# Fitting a nanobody to a DUF736 protein

The nanobody covers a patch of β-strands and flanking loops on a DUF736 domain-containing protein from Alphaproteobacteria. This surface mixes aromatic, small polar and charged side chains, and the binder meets it mainly through its CDR3 loop.

Target sequence: MPAIGYVTKQSSGGYKGQLKTLTIRVEIDIVPNAAKSAEAQPDFRVLTQGVEIGAGWTRTGETSGRDYVSLSLAAPEFGPRRLYANLGRAAGQDDDETFALIWNPVD

Starting nanobody: EVQLVESGGGLVQPGGSLRLSCAASGFTSDSYPIAWFRQAPGKEREGVSGIKRSNGRTYYADSVKGRFTISSDNAKNTVYLQMNSLRPEDTAVYYCARDAFPDAIGLKAGPYDYWGKGTLVTVSS

The predicted pose of the binder on its target:
Amino acid sequence: MPAIGYVTKQSSGGYKGQLKTLTIRVEIDIVPNAAKSAEAQPDFRVLTQGVEIGAGWTRTGETSGRDYVSLSLAAPEFGPRRLYANLGRAAGQDDDETFALIWNPVD
Amino acid sequence: EVQLVESGGGLVQPGGSLRLSCAASGFTSDSYPIAWFRQAPGKEREGVSGIKRSNGRTYYADSVKGRFTISSDNAKNTVYLQMNSLRPEDTAVYYCARDAFPDAIGLKAGPYDYWGKGTLVTVSS
């Protein structure tokens, strides 16, 4: 699964870094959703330069048993479909705080 | 194109039963969980039950445990929700949805990448 960016976990509980694809290089913020008041609402908001482009949810992996964050992203640059990505550990990393955005191309 | 089509809703008296169907097309992978959600008037959409067809794991909201049973027929690419001992509080539009990620556990509000249009269940005397 291709990585489409990298982020570092922040003390706030959010993540900050970049989307990096063949044609896109932007900073992103994945921020805790302080306005969350119901289980149906996402756990995170995803912003680029103050503009909301998506949302995130904490999930638990069936195989690993570990929590991870799943993202749903929408912007005109992605076309009419949303992009879905998980935050995952980069292979060979010592840094507990660095995560790759692993793109999940949906059918 | 991926499509999910619910059917089987209707009017039923309290204590009655209904079986909902979620017919999936445009994908055959059984690795993606399918879940049922419901939304009653004036309430937030909530998870009801989910199934991961590849390993048979099922999940239920506490409010429906013991009354609802989720199952699948993988040959027909269809998921069923058997609803027994129905109560007026079960009145809602019921939706099926596919989890965007195959390695998921439990019921969560998102992300689900495909949703059906819903089928209305009314429980009233």

All structures here are computed, and each verdict rests on a prediction about the interface, not a measured affinity. Numbering runs sequentially along each chain, without an antibody scheme. Each candidate makes two substitutions in the template, the best binder so far.

## 1. p.Asp103Tyr and p.Tyr114Gly

Binder Asp103 hydrogen-bonds to target Glu62, Thr63 and Tyr68, and binder Tyr114 to the backbone of target Asp107. Does this candidate represent an improvement in binding?

No, it is a predicted regression. No reliable pose emerges, so lost hydrogen bonds are only a possible cause.

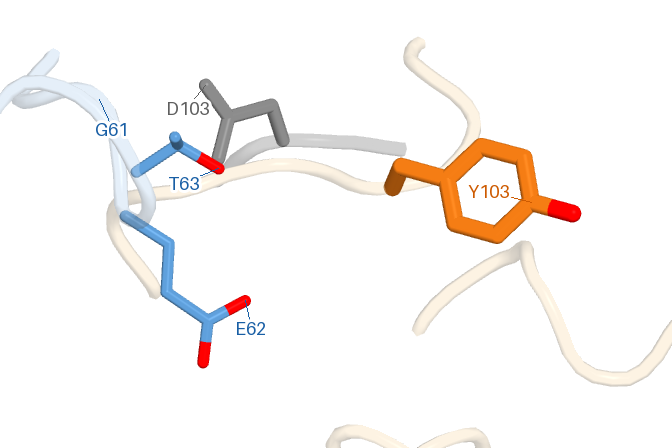
p.Asp103Tyr overlaid on the template's pose, with the old side chain gray, the new one orange, and target Gly61, Glu62 and Thr63 blue. Only one of the repeated predictions is pictured each time, with dashes for its possible hydrogen bonds; the text follows the consensus of the predictions, so the two can differ.

## 2. p.Lys108Tyr and p.Tyr114Leu

Binder Lys108 forms a salt bridge with target Asp43, rests on Arg59 and lies near the like-charged Lys36. Binder Tyr114 bonds to target Asp107. Is this pair an upgrade over the template?

No, it is a computed downgrade, with an uncertain pose. Tyrosine cannot keep the salt bridge and leucine has no hydroxyl, so either may be responsible.

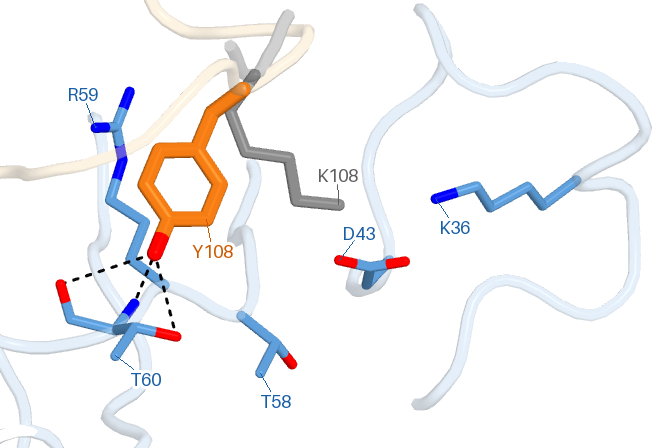
p.Lys108Tyr beside target Lys36, Asp43 and Arg59.

## 3. p.Ala104Pro and p.Lys108Tyr

Binder Ala104 grazes target Arg59, Thr60, Glu62 and Tyr68, while binder Lys108 pairs with target Asp43. Is this candidate worth pursuing?

No, it is expected to bind worse, and its placement is unreliable. The recurring tyrosine is a suspect, but proline could also distort the loop.

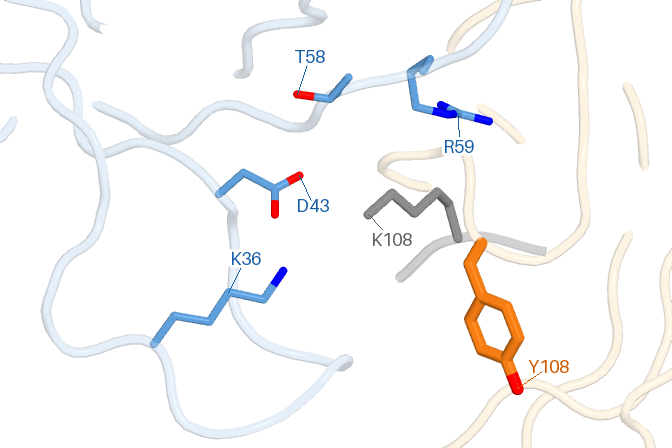
p.Lys108Tyr overlaid on the template's pose, near target Lys36, Asp43 and Arg59.

## 4. p.Gly110Pro and p.Asp113Ile

The backbone of binder Gly110 hydrogen-bonds to target Arg59, and binder Asp113 rests against target Tyr84. If we make these substitutions, do we lose affinity?

Yes, predicted affinity falls. The new contacts are uncertain, though proline may forbid a backbone shape that glycine allows.

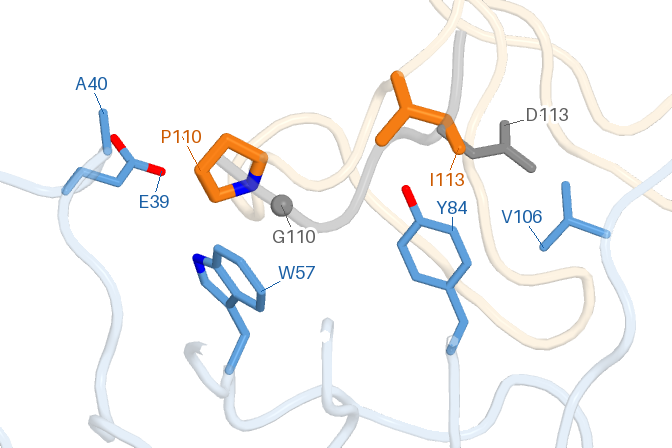
p.Gly110Pro and p.Asp113Ile with target Trp57, Tyr84 and Val106.

## 5. p.Phe101Asp and p.Lys108Ala

Binder Phe101 lies against target Ser70, Tyr84, Ala85, Asn86 and Asn104. Binder Lys108 sits among target Lys36, Asp43 and Arg59. Does this pair improve binding?

Yes, the predicted improvement is large, and this candidate becomes the template. Asp101 hydrogen-bonds to target Tyr68 and Ser70, whose hydroxyls suit a carboxylate. Ala108 gives up the salt bridge but still touches target Arg59, perhaps with less repulsion. Neither substitution can be credited alone.

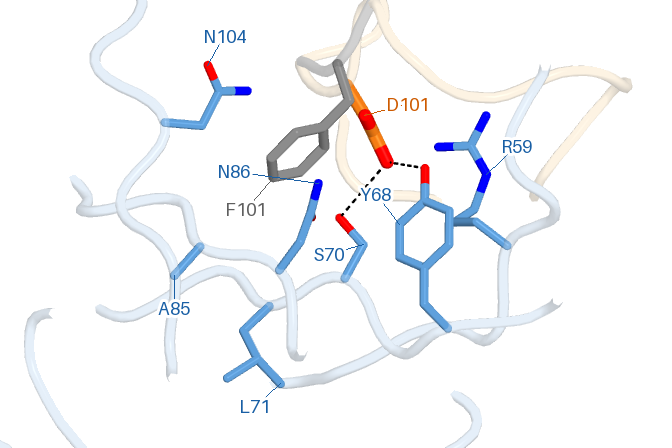
p.Phe101Asp among target Tyr68, Ser70 and Asn86.

## 6. p.Ile105Thr and p.Pro111Leu

Binder Ile105 pairs backbones with target Thr60 and touches Glu62. Binder Pro111 nestles against target Trp57, Ser70 and Tyr84. Is this candidate an upgrade?

No, it is a modelled downgrade. Thr105 loses the backbone bond, Leu111 trades target Tyr84 for Arg59, and binder Asp101 loses its bond to target Ser70. The loop seems to shift out of its earlier fit.

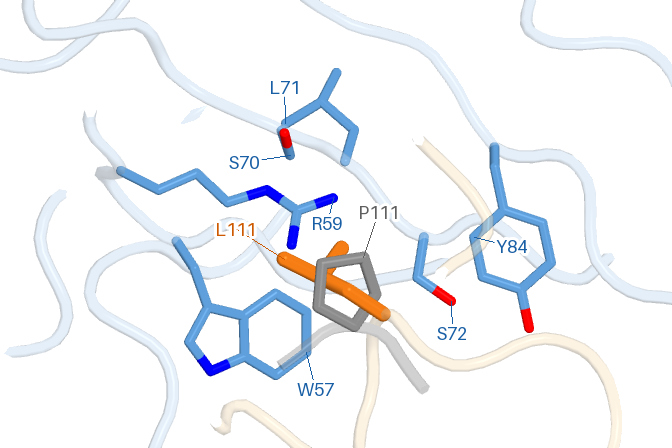
p.Pro111Leu beside target Trp57, Arg59 and Tyr84.

## 7. p.Asp103Glu and p.Gly106Ala

Binder Asp103 shares a backbone hydrogen bond with target Glu62, and binder Gly106 brushes target Arg59. Is this pair worth pursuing?

No, it is predicted to bind worse. Glu103 keeps the backbone bond, Ala106 makes no lasting contact, and binder Asp101 loses its bond to target Ser70. The added bulk may nudge the loop.

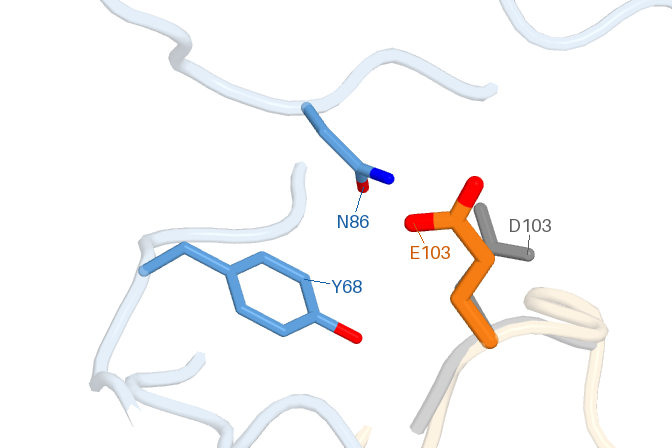
p.Asp103Glu near target Tyr68 and Asn86.

## 8. p.Gly106Asp and p.Ala109Pro

Binder Gly106 only skims target Arg59, while binder Ala109 rests on target Ala40. Do these substitutions cost affinity?

No, predicted affinity rises greatly, making this the new template. Asp106 forms a salt bridge with target Arg59 and bonds to the Thr60 backbone. Pro109 touches both target Ala40 and Trp57. Elsewhere, binder Thr28 and Glu44 gain hydrogen bonds to target Asp107 and Glu39, respectively. Charge pairing and a stiffer loop may both contribute.

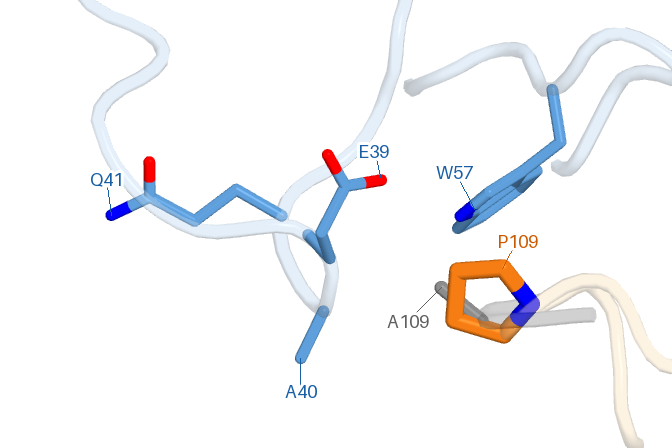
p.Ala109Pro beside target Ala40 and Trp57.

## 9. p.Arg98Lys and p.Asp103Tyr

Binder Arg98 forms a salt bridge with target Asp107, and binder Asp103 bonds to target Glu62 and Asn86. Does this candidate represent an improvement?

No, it is a large predicted regression. Lys98 keeps the charge but loses the bridge, perhaps through shorter reach. Tyr103 swaps the earlier bonds for a backbone bond to target Tyr68 and packing against target Asn86 and Ile102.

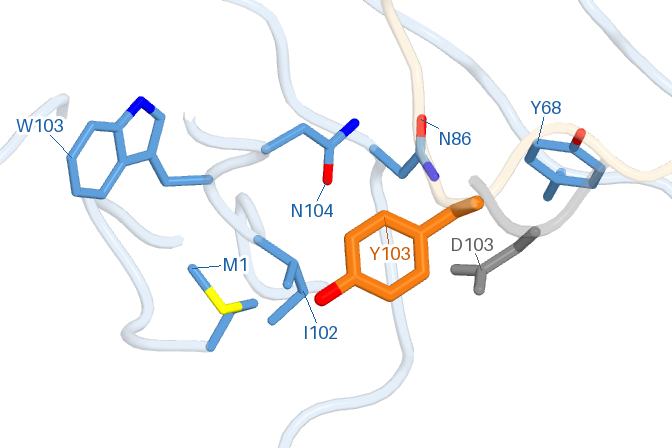
p.Asp103Tyr among target Tyr68, Asn86 and Ile102.

## 10. p.Ala104Met and p.Tyr112Glu

Binder Ala104 touches target Arg59 and bonds through its backbone to Tyr68. Binder Tyr112 grazes target Arg59 and Tyr84. Is this pair an upgrade?

No, it is a steep computed downgrade, without a dependable pose. Methionine may crowd the interface, or losing the tyrosine may unsettle the loop.

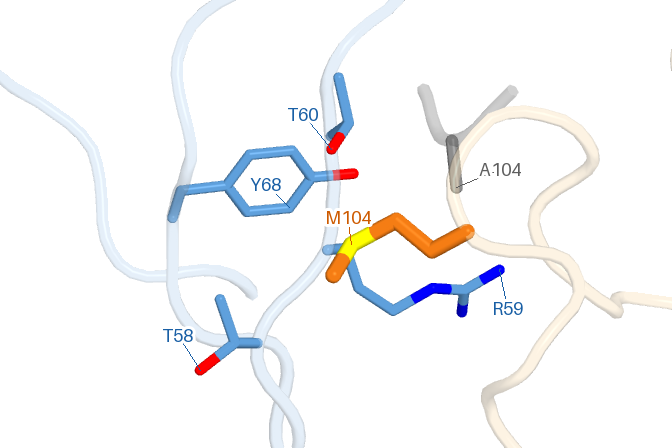
p.Ala104Met overlaid on the template's pose, near target Arg59 and Tyr68.

## 11. p.Asp101Glu and p.Ala104Met

Binder Asp101 hydrogen-bonds to target Tyr68, Ser70 and Asn86, while binder Ala104 lies against target Arg59. Is this candidate worth pursuing?

No, it is expected to bind far worse and cannot be placed reliably. Both side chains grow, suggesting limited room, but their effects cannot be separated.

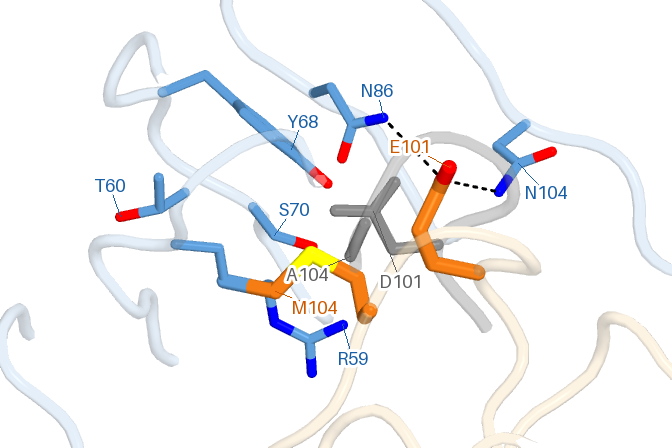
p.Asp101Glu and p.Ala104Met with target Arg59, Tyr68 and Ser70.

## 12. p.Ala100Phe and p.Gly110Trp

Binder Ala100 touches target Tyr84, and the backbone of binder Gly110 bonds to target Arg59. If we make these substitutions, do we lose affinity?

Yes, predicted affinity falls sharply. The pose is uncertain, but two large rings plausibly overfill the space.

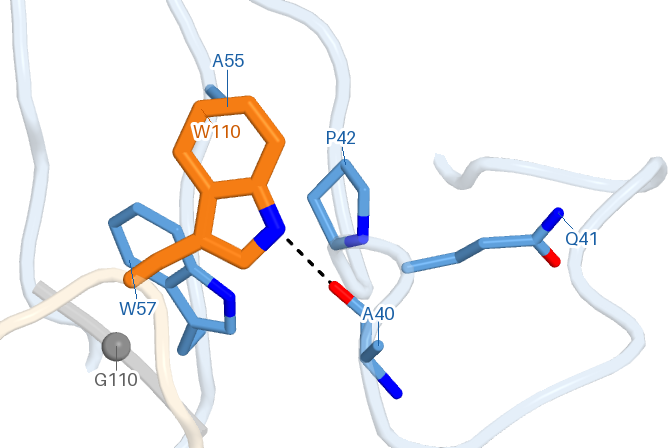
p.Gly110Trp near target Ala40, Gln41 and Trp57.

## 13. p.Asp101Pro and p.Ala108Trp

Binder Asp101 bonds to target Tyr68, Ser70 and Asn86, and binder Ala108 rests on target Arg59. Does this pair improve binding?

No, the predicted regression is large, and no trustworthy pose emerges. Proline cannot supply the carboxylate's hydrogen bonds, and tryptophan may be too bulky.

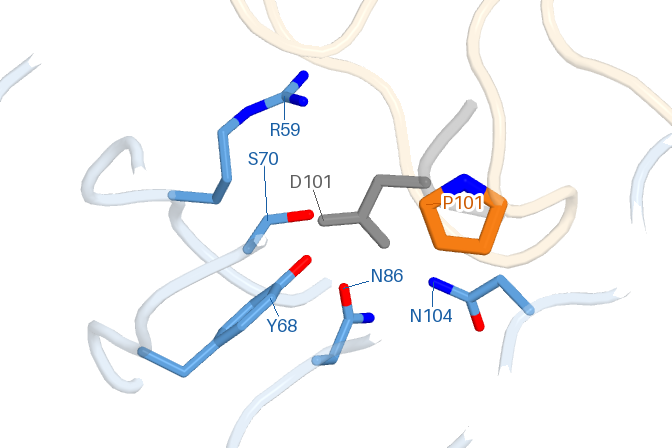
p.Asp101Pro overlaid on the template's pose, among target Tyr68, Ser70 and Asn86.

## 14. p.Arg57Glu and p.Ala100Lys

Binder Arg57, in CDR2, forms a salt bridge with target Glu62. Binder Ala100 touches target Tyr84. Is this candidate an upgrade?

No, it is a major modelled downgrade. Lys100 still touches target Tyr84, but Glu57 puts a negative charge beside target Glu62, probably repelling it. Binder Thr28 also loses its bonds to target Asp107.

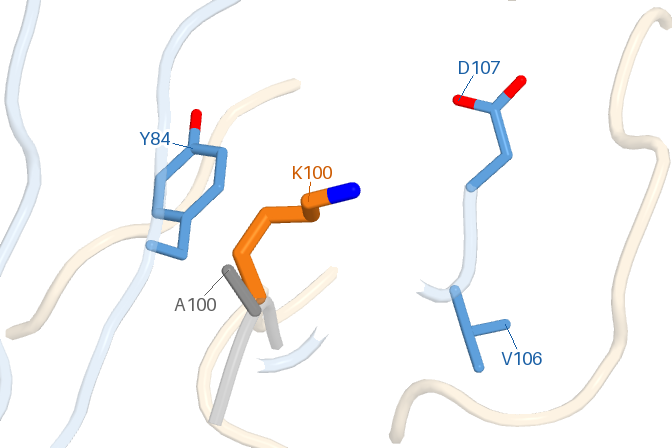
p.Ala100Lys beside target Tyr84, Val106 and Asp107.

## 15. p.Asp101Phe and p.Ala108Tyr

Binder Asp101 engages target Tyr68, Ser70 and Asn86, while binder Ala108 meets target Arg59. Is this pair worth pursuing?

No, it is predicted to bind far worse. Phe101 recovers much of its original packing, and Tyr108 lies against target Glu39 and Trp57. These contacts apparently fail to offset the lost hydrogen bonds, including those from binder Thr28 and Tyr32.

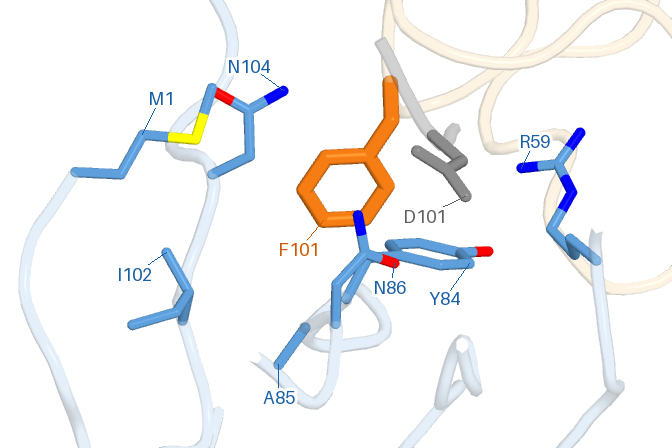
p.Asp101Phe among target Tyr84, Asn86 and Asn104.

## 16. p.Phe27Glu and p.Gly110Ser

Binder Phe27, in CDR1, brushes target Asp107, and binder Gly110 bonds to target Arg59. Do these substitutions cost affinity?

Yes, computed affinity drops steeply, and the pose is unresolved. Glutamate may repel target Asp107 or disturb CDR1, and even serine may be too large at position 110.

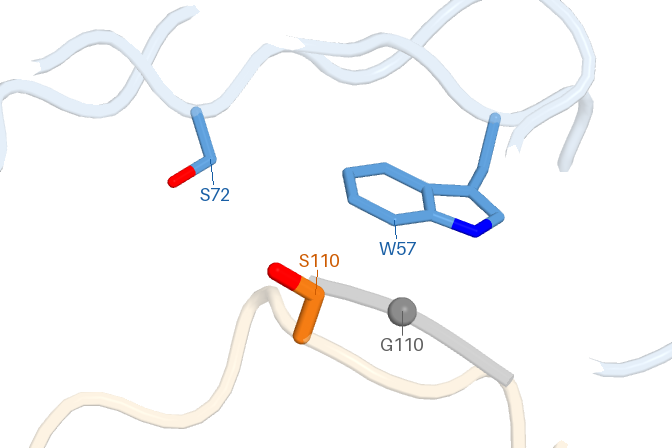
p.Gly110Ser near target Trp57 and Ser72.

## 17. p.Asp106Asn and p.Pro111Thr

Binder Asp106 forms a salt bridge with target Arg59, and binder Pro111 lies against target Trp57, Ser70 and Tyr84. Does this candidate represent an improvement?

No, it is a large predicted regression. Both new residues hydrogen-bond to target Arg59, but the salt bridge disappears, as does position 111's packing against target Ser70 and Tyr84. Neutral hydrogen bonds seem a poor exchange.

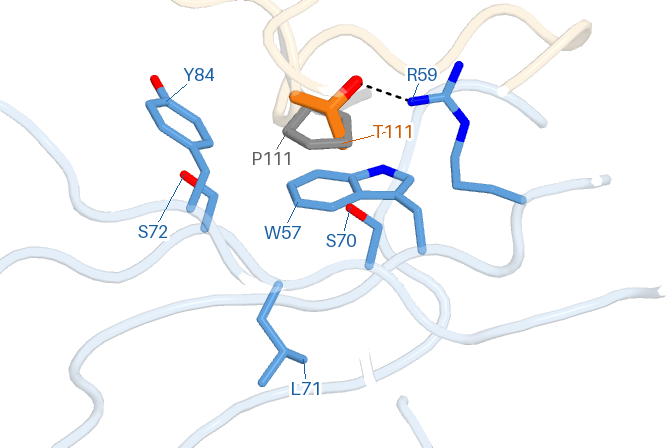
p.Pro111Thr beside target Trp57, Arg59 and Tyr84.

## What this target wants

The best predicted design is candidate 8, carrying p.Phe101Asp, p.Gly106Asp, p.Lys108Ala and p.Ala109Pro. It ranks far above the start, with a confidently modelled interface.

Final nanobody: EVQLVESGGGLVQPGGSLRLSCAASGFTSDSYPIAWFRQAPGKEREGVSGIKRSNGRTYYADSVKGRFTISSDNAKNTVYLQMNSLRPEDTAVYYCARDADPDAIDLAPGPYDYWGKGTLVTVSS

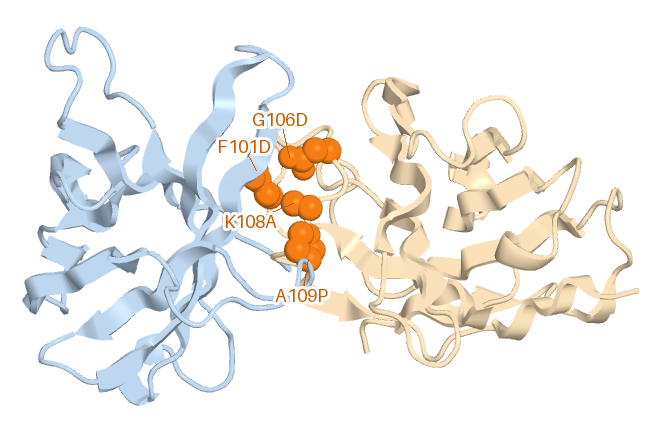
The final complex, with the target pale blue, the binder pale orange and the substituted side chains as orange spheres.

The predictions favor short acidic side chains in CDR3: Asp101 facing target Tyr68, Ser70 and Asn86, and Asp106 joining binder Asp99 at target Arg59. They also favor keeping positive partners for the target's acids, with binder Lys52 and Arg57 at Glu62 and binder Arg98 at Asp107.

Binder Asp103 and Ile105 pair backbones with target Glu62 and Thr60. Around these anchors, the preferred binder residues are compact: alanine at 100, 104 and 108, glycine at 110, and prolines at 109 and 111 against target Trp57.

Because substitutions come in pairs, each position's preference remains an inference. Overall, the predictions argue against enlarging the compact residues, removing or reversing the final design's paired charges, or trading its hydrogen bonds for aromatic bulk.